The target is an HTH merR-type domain-containing protein from Bacillaceae.

Target sequence: MYRIGELASIANVSKRTIDYYTRLGLLKPKRTGANYRIYDEDAVSDLQFIEECKKMHLPLEAIRVKLECRRNGISNAHALVQQLNLFSEQLKQLNMELKDMTPNLEKLPEEQKETLRNQLSGDSRALVQSLSSILNKEVVWR

Starting binder sequence: SVKKRVKYVKDFMRGLREIIKEIKDVLEEAKNVPEGEKEAIKKIAKDAKSRLLKIVRFLKLIGGGADDEESKELLKKIEEILENN

Co-folded model of the target and the binder:
């Protein structure tokens, strides 16, 4: 259990930042009183997650949706739709990266393509497994 | 150089796996949505399927799964799922 000053020290952020996130409802204290707030380990984890999202330049609304999904599972269909929209937009960004890299890879001599293939085989297998895990069992894709 | 290209592609694949890791729980919960929300989810999923299909074709371009029959089989199944409505 942590007071705001202890949480600030642990997470390496200012007390003002913690107060701001708390007032916005992004961060939830375990107990509150007239002159104090008490945070638990979930608040430490949530604060670190919020800071990671800020580094990725996610807007505040997206961070709120991700926190709700993270904390409670997805019990709100609206939050589900927003998370799926975010996922689709992230894929769009990655598709733009593919569009840039694909011509350069296709032009490689076969020897260099084979080197690329060999050095990427582990990463390729991991990605195929990850894709399989979200597609084979999901009715939403079928 | 080949080393720079390998690193760039590895970073891209890692970024994609992180995105998939984040959304896995969301997709599991999508099975349980009320009927009134399923159409919105299907529409978004259709857009995502098209975008994922481009990634699958990229994996085939770089020979992903070609060195492993299990991965090759999985990639084929994934492509079939993504192409079907």
């Amino acid at each position: 259990m942590y007071r705001i000053g202890e949480l600030a020290s642990i997470a390496n952020v200012s007390k003002r930042t913690i107060d701001y996130y708390t007032r916005l409802g992004l961060l939830k204290p375990k107990r509150t009183g007239a002159n104090y707030r008490i945070y638990d380990e979930d608040a430490v984890s949530d604060l670190q997650f919020i800071e990671e999202c800020k580094k990725m330049h996610l807007p505040l609304e997206a961070i709120r949706v991700k926190l709700e999904c993270r904390r409670n599972g997805i019990s709100n269909a609206h939050a589900l739709v927003q998370q799926l929209n975010l996922f689709s937009e992230q894929l769009k960004q990655l598709n733009m990266e593919l569009k840039d890299m694909t011509p350069n890879l296709e032009k490689l001599p076969e020897e260099q393509k084979e080197t690329l293939r060999n050095q990427l085989s582990g990463d390729s297998r991991a990605l195929v497994q990850s894709l399989s895990s979200i597609l084979n069992k999901e009715v939403v894709w079928r | 150089s080949v080393k720079k290209r390998v690193k760039y592609v590895k970073d891209f694949m890692r970024g994609l796996r992180e995105i998939i890791k984040e959304i896995k729980d969301v997709l599991e919960e999508a099975k349980n949505v009320p009927e009134g929300e399923k159409e919105a989810i299907k529409k978004i999923a259709k857009d995502a399927k098209s975008r994922l299909l481009k990634i699958v074709r990229f994996l085939k371009l770089i020979g992903g799964g070609a060195d492993d029959e299990e991965s090759k089989e999985l990639l084929k199944k994934i492509e079939e799922i993504l192409e079907n409505n």

All structures and binding effects described here are predicted by computation, and none has been measured in a laboratory.

What does the mutation I20N do in the binder's first helix?

Prediction: It destabilizes the complex. Ile20 packs against the target's Ser130, Leu131 and Ile134. Asn20 keeps Leu131 and hydrogen-bonds to Ser130 but loses Ile134, and the salt bridge from binder Lys10 to target Asp123 also disappears. The hydrogen bond probably cannot repay the cost of putting a polar amide against a hydrophobic patch. The starting design remains the parent sequence.

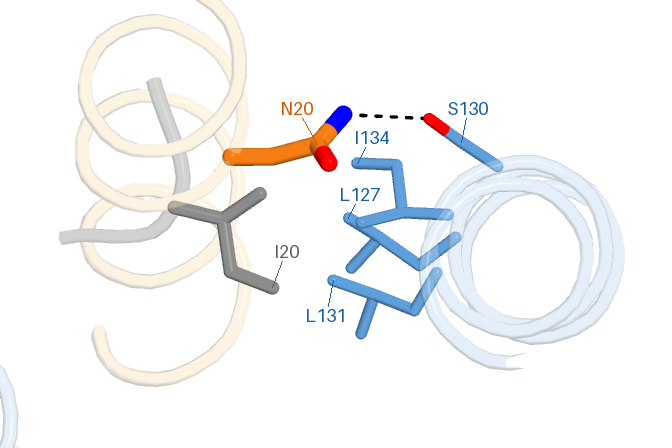
I20N, with the old side chain in gray, the new one in orange, and target Leu127, Ser130, Leu131 and Ile134 in blue. The close-ups each come from a single predicted structure, whose polar contacts are dashed; the discussion ignores those that don't recur across predictions.

How does V9I, earlier in the same helix, compare?

Prediction: This variant is expected to be a stronger binder. Val9 rests on the target's Leu120, while Ile9 also reaches Met101 and Leu105. The extra carbon plausibly fills a hydrophobic gap while preserving the branched shape. V9I becomes part of the parent sequence.

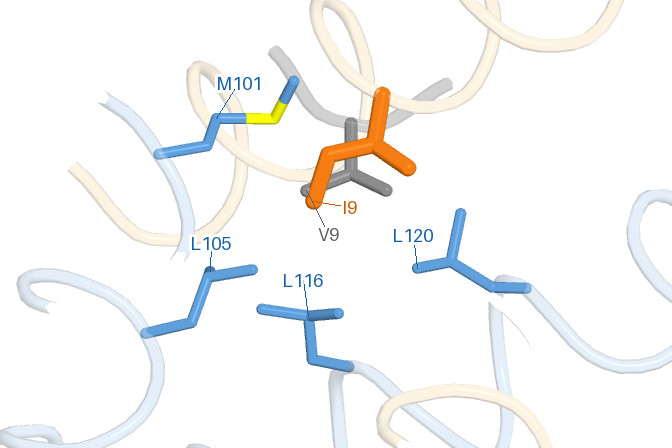
V9I beside target Met101, Leu105, Leu116 and Leu120.

What happens with N85L, at the binder's C-terminus?

Prediction: The complex is strongly destabilized, and the mutation is dropped. Asn85 only grazes the target's Arg142, and Leu85 only grazes Trp141. Far away, binder Arg5 gains salt bridges to target Glu97 and Asp100, while binder Tyr8 loses its hydrogen bond to target Glu97 and its packing on Met101. The faint local contacts do not explain so large an effect.

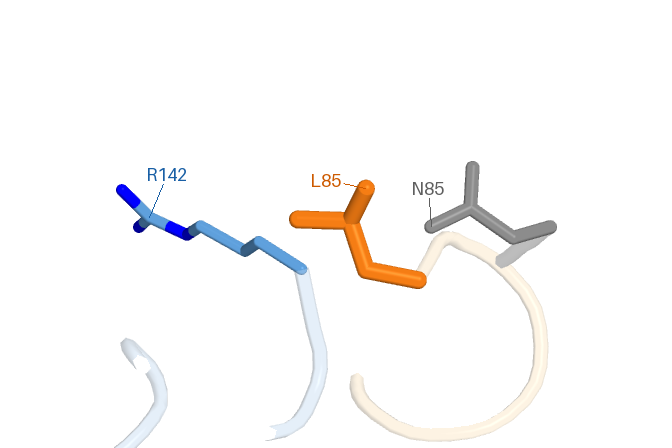
N85L near target Arg142, with the old binder overlaid on the new pose.

What is the effect of F58Q in the binder's second helix?

Prediction: A weaker binder is expected. Phe58 lies against the target's Leu98, Met101 and Leu105. Gln58 retains only Leu98 of these and adds a hydrogen bond to Thr102. As at position 20, a polar contact seems a poor trade for hydrophobic packing. The parent sequence keeps Phe58.

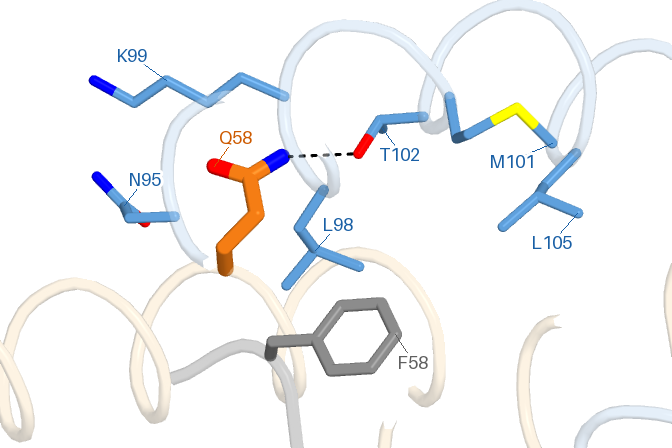
F58Q among target Asn95, Leu98, Lys99, Met101, Thr102 and Leu105.

How does the binder fare with V33L, in the loop after its first helix, together with A48L in the second helix?

Prediction: The pair is predicted to stabilize the complex. Leu33 keeps valine's contact with the target's Ala77 and adds Leu80. Ala48 touches target Phe87 and Trp141, whereas Leu48 packs on Leu84, Ser88 and Trp141. The longer side chains probably bury more nonpolar surface, though neither mutation can be credited alone. Both join V9I in the parent sequence.

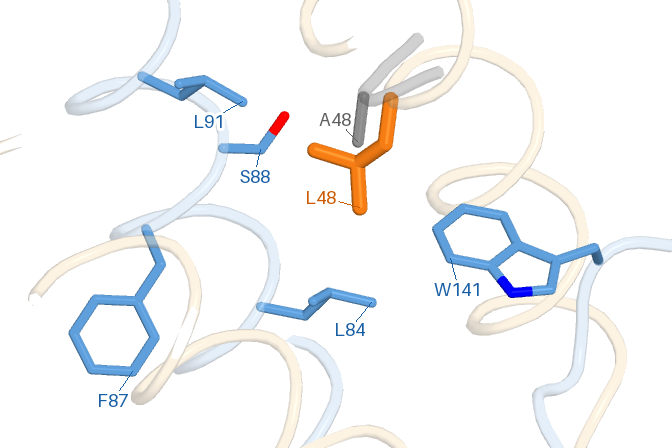
A48L amid target Leu84, Phe87, Ser88, Leu91 and Trp141.

What follows from combining F12W and I19M in the first helix?

Prediction: Together they are expected to make a weaker binder, so neither is kept. Phe12 packs on the target's Leu94, Glu97, Leu98 and Met101; Trp12 gives up Glu97 and Met101 and reaches Leu127. Met19 holds target Gln90 and Leu91, as Ile19 does, but exchanges Leu94 for Phe87. The salt bridge from binder Lys10 is lost too. The bulkier ring or the more flexible methionine may disturb a snug fit.

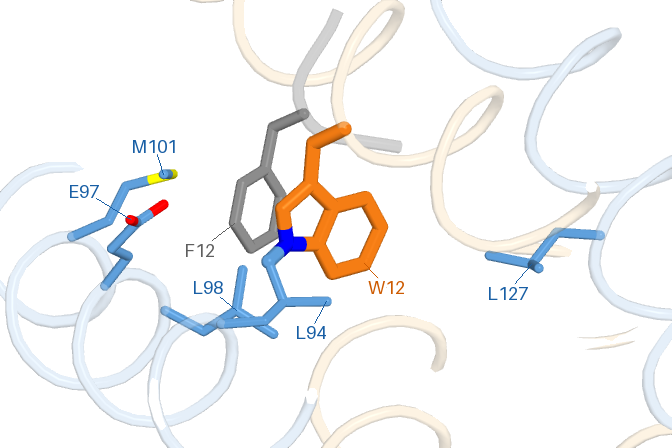
F12W with target Leu94, Glu97, Leu98, Met101 and Leu127.

And I41V with K49M, both in the second helix?

Prediction: These mutations are predicted to destabilize the complex. Ile41 packs on the target's Leu80, Val81 and Leu84, which the shorter Val41 merely brushes. Met49 adds target Leu131 and Ile134 to the Trp141 contact that Lys49 makes. The loss at position 41 may outweigh that gain, but the two are not tested separately. The parent sequence stands.

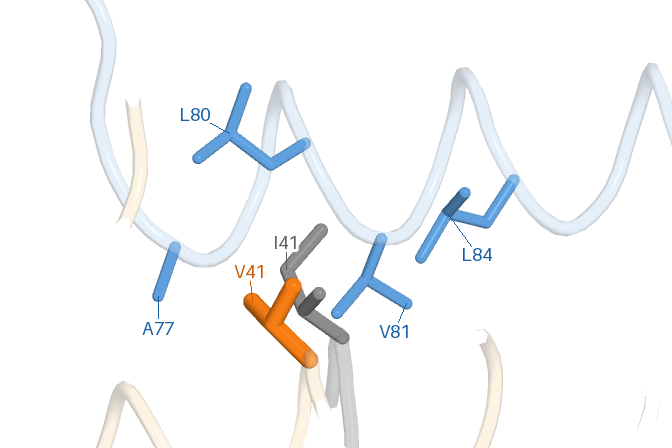
I41V facing target Ala77, Leu80, Val81 and Leu84.

What does K31N do at the end of the first helix?

Prediction: Computed binding is essentially unchanged. Lys31 forms a salt bridge with the target's Glu138, while Asn31 only skims Lys137, Glu138 and Val139. The bridge apparently contributes little, perhaps because water competes for both charges. The mutation is not adopted.

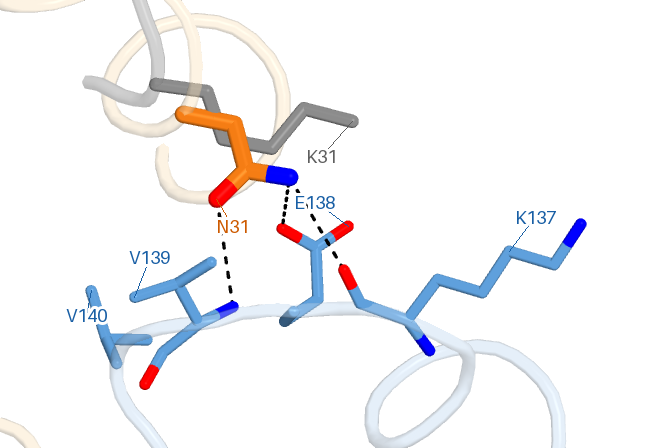
K31N near target Lys137, Glu138, Val139 and Val140.

How does K10R, in the first helix, affect the complex?

Prediction: Its predicted stability stays about the same. Lys10 packs on the target's Leu120 and forms a salt bridge with Asp123. Arg10 preserves the bridge, loses Leu120 and hydrogen-bonds to the backbone of Gln119. Either long, positive side chain seems to serve, and the parent sequence retains lysine.

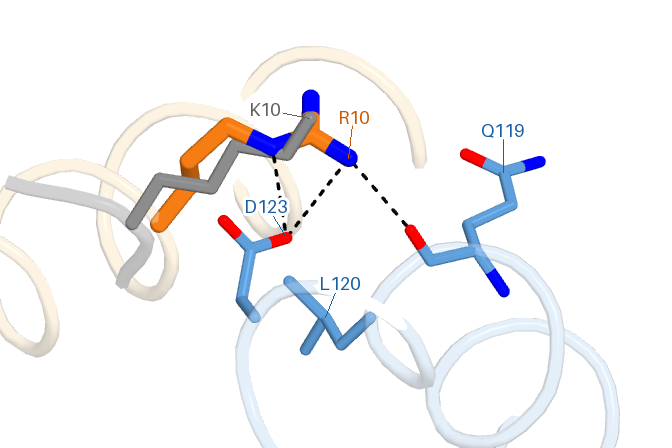
K10R beside target Gln119, Leu120 and Asp123.

What comes of pairing I9V in the first helix with A45N in the second?

Prediction: The variant is expected to bind about as well as the parent sequence and is set aside. Ile9 in the current parent packs only on the target's Leu120, and Val9 does the same. Ala45 scarcely meets target Val140 and Trp141, whereas Asn45 hydrogen-bonds to the backbone of Val140 and packs on Trp141. Asn45 might offset a loss at position 9, or isoleucine's earlier advantage may have faded along with its extra contacts.

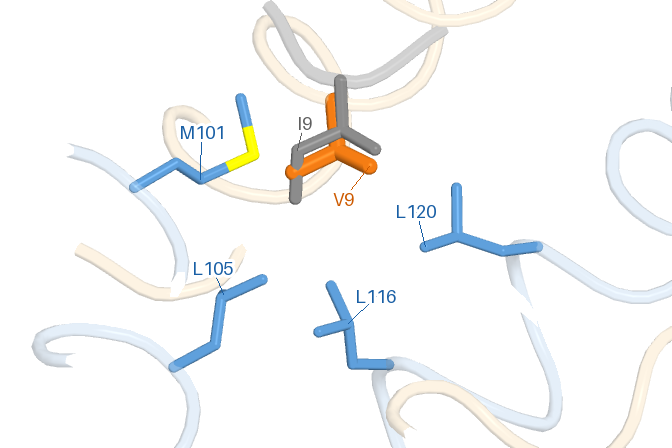
I9V with target Met101, Leu105, Leu116 and Leu120.

What about S71L, in the binder's third helix?

Prediction: No appreciable change in stability is predicted. Ser71 sits just within reach of the target's Arg125 and Val128, and Leu71 packs on both. However, the salt bridge from binder Asp67 to target Arg125 is lost, which may cancel the benefit. Ser71 stays.

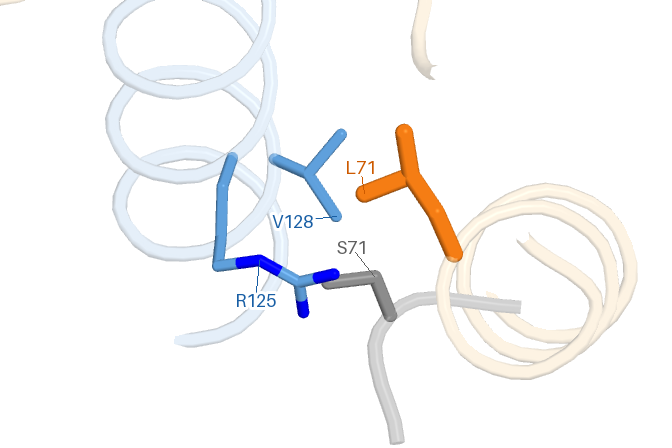
S71L against target Arg125 and Val128.

How does the complex respond to V26A in the first helix?

Prediction: The expected binding strength hardly moves. Val26 packs on the target's Leu80, Gln83, Leu84 and Phe87, while Ala26 keeps only Leu84. The contacts do not explain this tolerance, although alanine's strong preference for helices could compensate. The parent sequence keeps Val26.

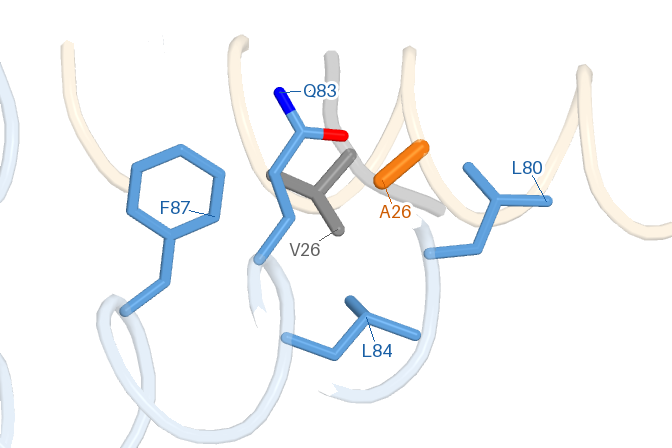
V26A opposite target Leu80, Gln83, Leu84 and Phe87.

What results from L61M in the second helix plus I78V in the third?

Prediction: The pair is predicted to be roughly neutral and is not carried forward. Met61 covers the target's Thr102, Leu105 and Glu106, just as Leu61 does. Val78 likewise inherits the contacts of Ile78 with target Leu131, Ser132 and Leu135. These conservative hydrophobic swaps appear to leave the fit intact.

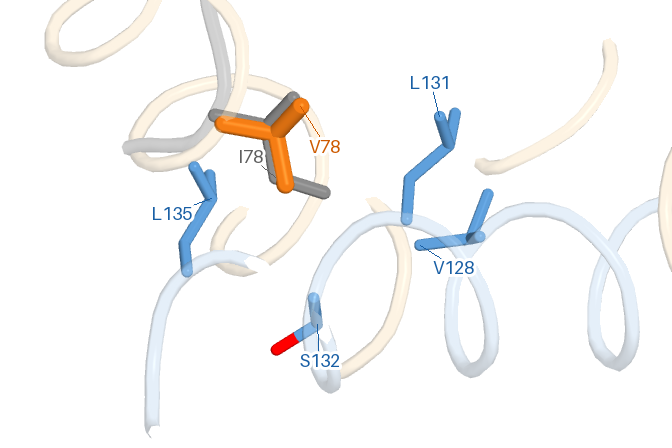
I78V beside target Val128, Leu131, Ser132 and Leu135.

What happens when K31N is combined with S71I?

Prediction: The variant and the parent sequence are expected to bind comparably, so the parent stays. Asn31 again gives up the salt bridge to the target's Glu138. Ile71, like Leu71 before it, packs on target Arg125 and Val128, and binder Asp67 again loses its bridge to Arg125. Hydrophobic bulk here seems to exchange one interaction for another.

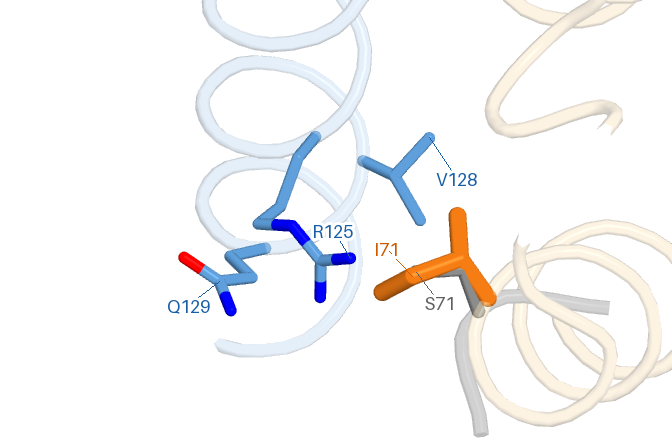
S71I with target Arg125, Val128 and Gln129.

How does K31A compare with the parent sequence?

Prediction: It is predicted neither to stabilize nor to destabilize the complex noticeably. Ala31 has no charge to pair with the target's Glu138 and makes only glancing contact with it. This agrees with K31N in suggesting that the salt bridge is dispensable. With nothing gained, Lys31 is retained.

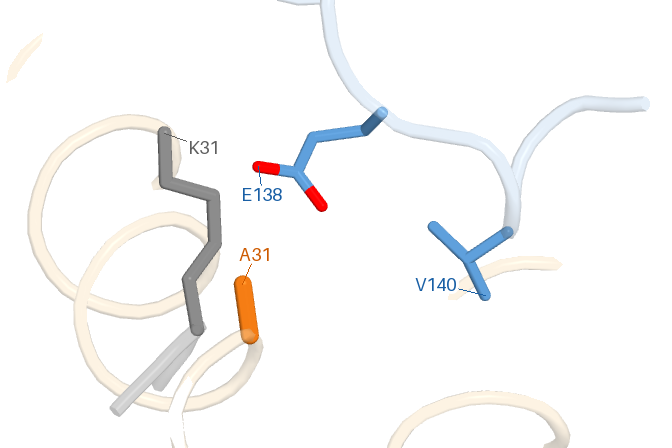
K31A near target Glu138 and Val140.

What do L27F in the first helix and E37L in the second do together?

Prediction: Modelled stability remains much as it was. Phe27 keeps leucine's contacts with the target's Leu84, Ile134 and Trp141 and adds Val140. Leu37 rests on target Ala77, as Glu37 does. Meanwhile, binder Ile41 loses target Leu80, and binder Asp67 loses its salt bridge. The added hydrophobic surface appears to be accommodated without net benefit, and neither mutation is kept.

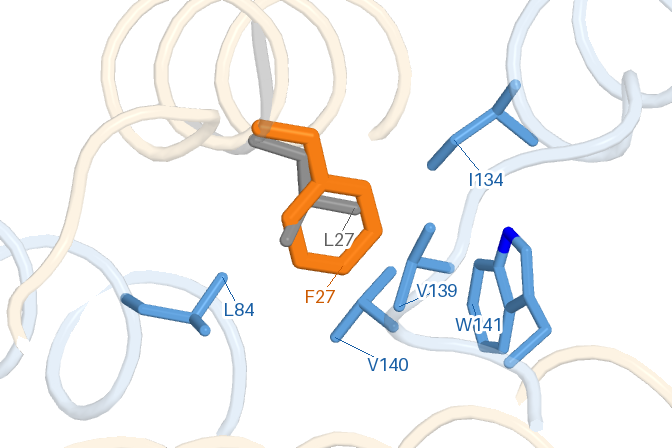
L27F among target Leu84, Ile134, Val139, Val140 and Trp141.

The best design overall carries V9I, V33L and A48L. It is expected to be a stronger binder than the starting design, and its interface is modelled with confidence.

Final binder sequence: SVKKRVKYIKDFMRGLREIIKEIKDVLEEAKNLPEGEKEAIKKIAKDLKSRLLKIVRFLKLIGGGADDEESKELLKKIEEILENN

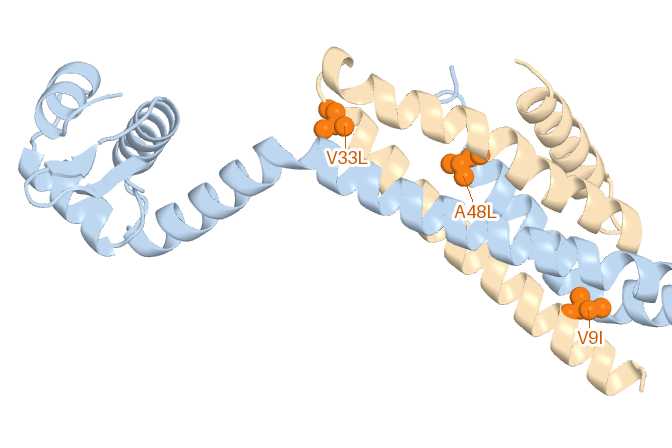
The whole final complex, with the target in pale blue, the binder in pale orange and the side chains that differ from the start as orange spheres.

For this target, the predictions favor broad hydrophobic coverage of its helices. Binder position 20 suits a nonpolar side chain such as isoleucine against target Leu131 and Ile134, and position 58 suits phenylalanine against Leu98 and Met101. Isoleucine at position 9, over target Leu120, is favored, though its advantage may depend on context. Leucines at 33 and 48 are favored as a pair, reaching target Leu80, Leu84 and Trp141. Binder Phe12, Ile19, Ile41 and Lys49 are best kept, with the caveat that each is mutated only alongside another residue.

Binder position 10 accepts lysine or arginine opposite target Asp123. Positions 26, 31 and 71 tolerate the changes tried, as do 27, 37, 45, 61 and 78 in combinations, so an extra contact alone does not promise a predicted gain. The predictions argue against replacing well-packed hydrophobic residues with polar amides, even when a hydrogen bond results, against the pairs F12W with I19M and I41V with K49M, and most strongly against leucine at the binder's C-terminus.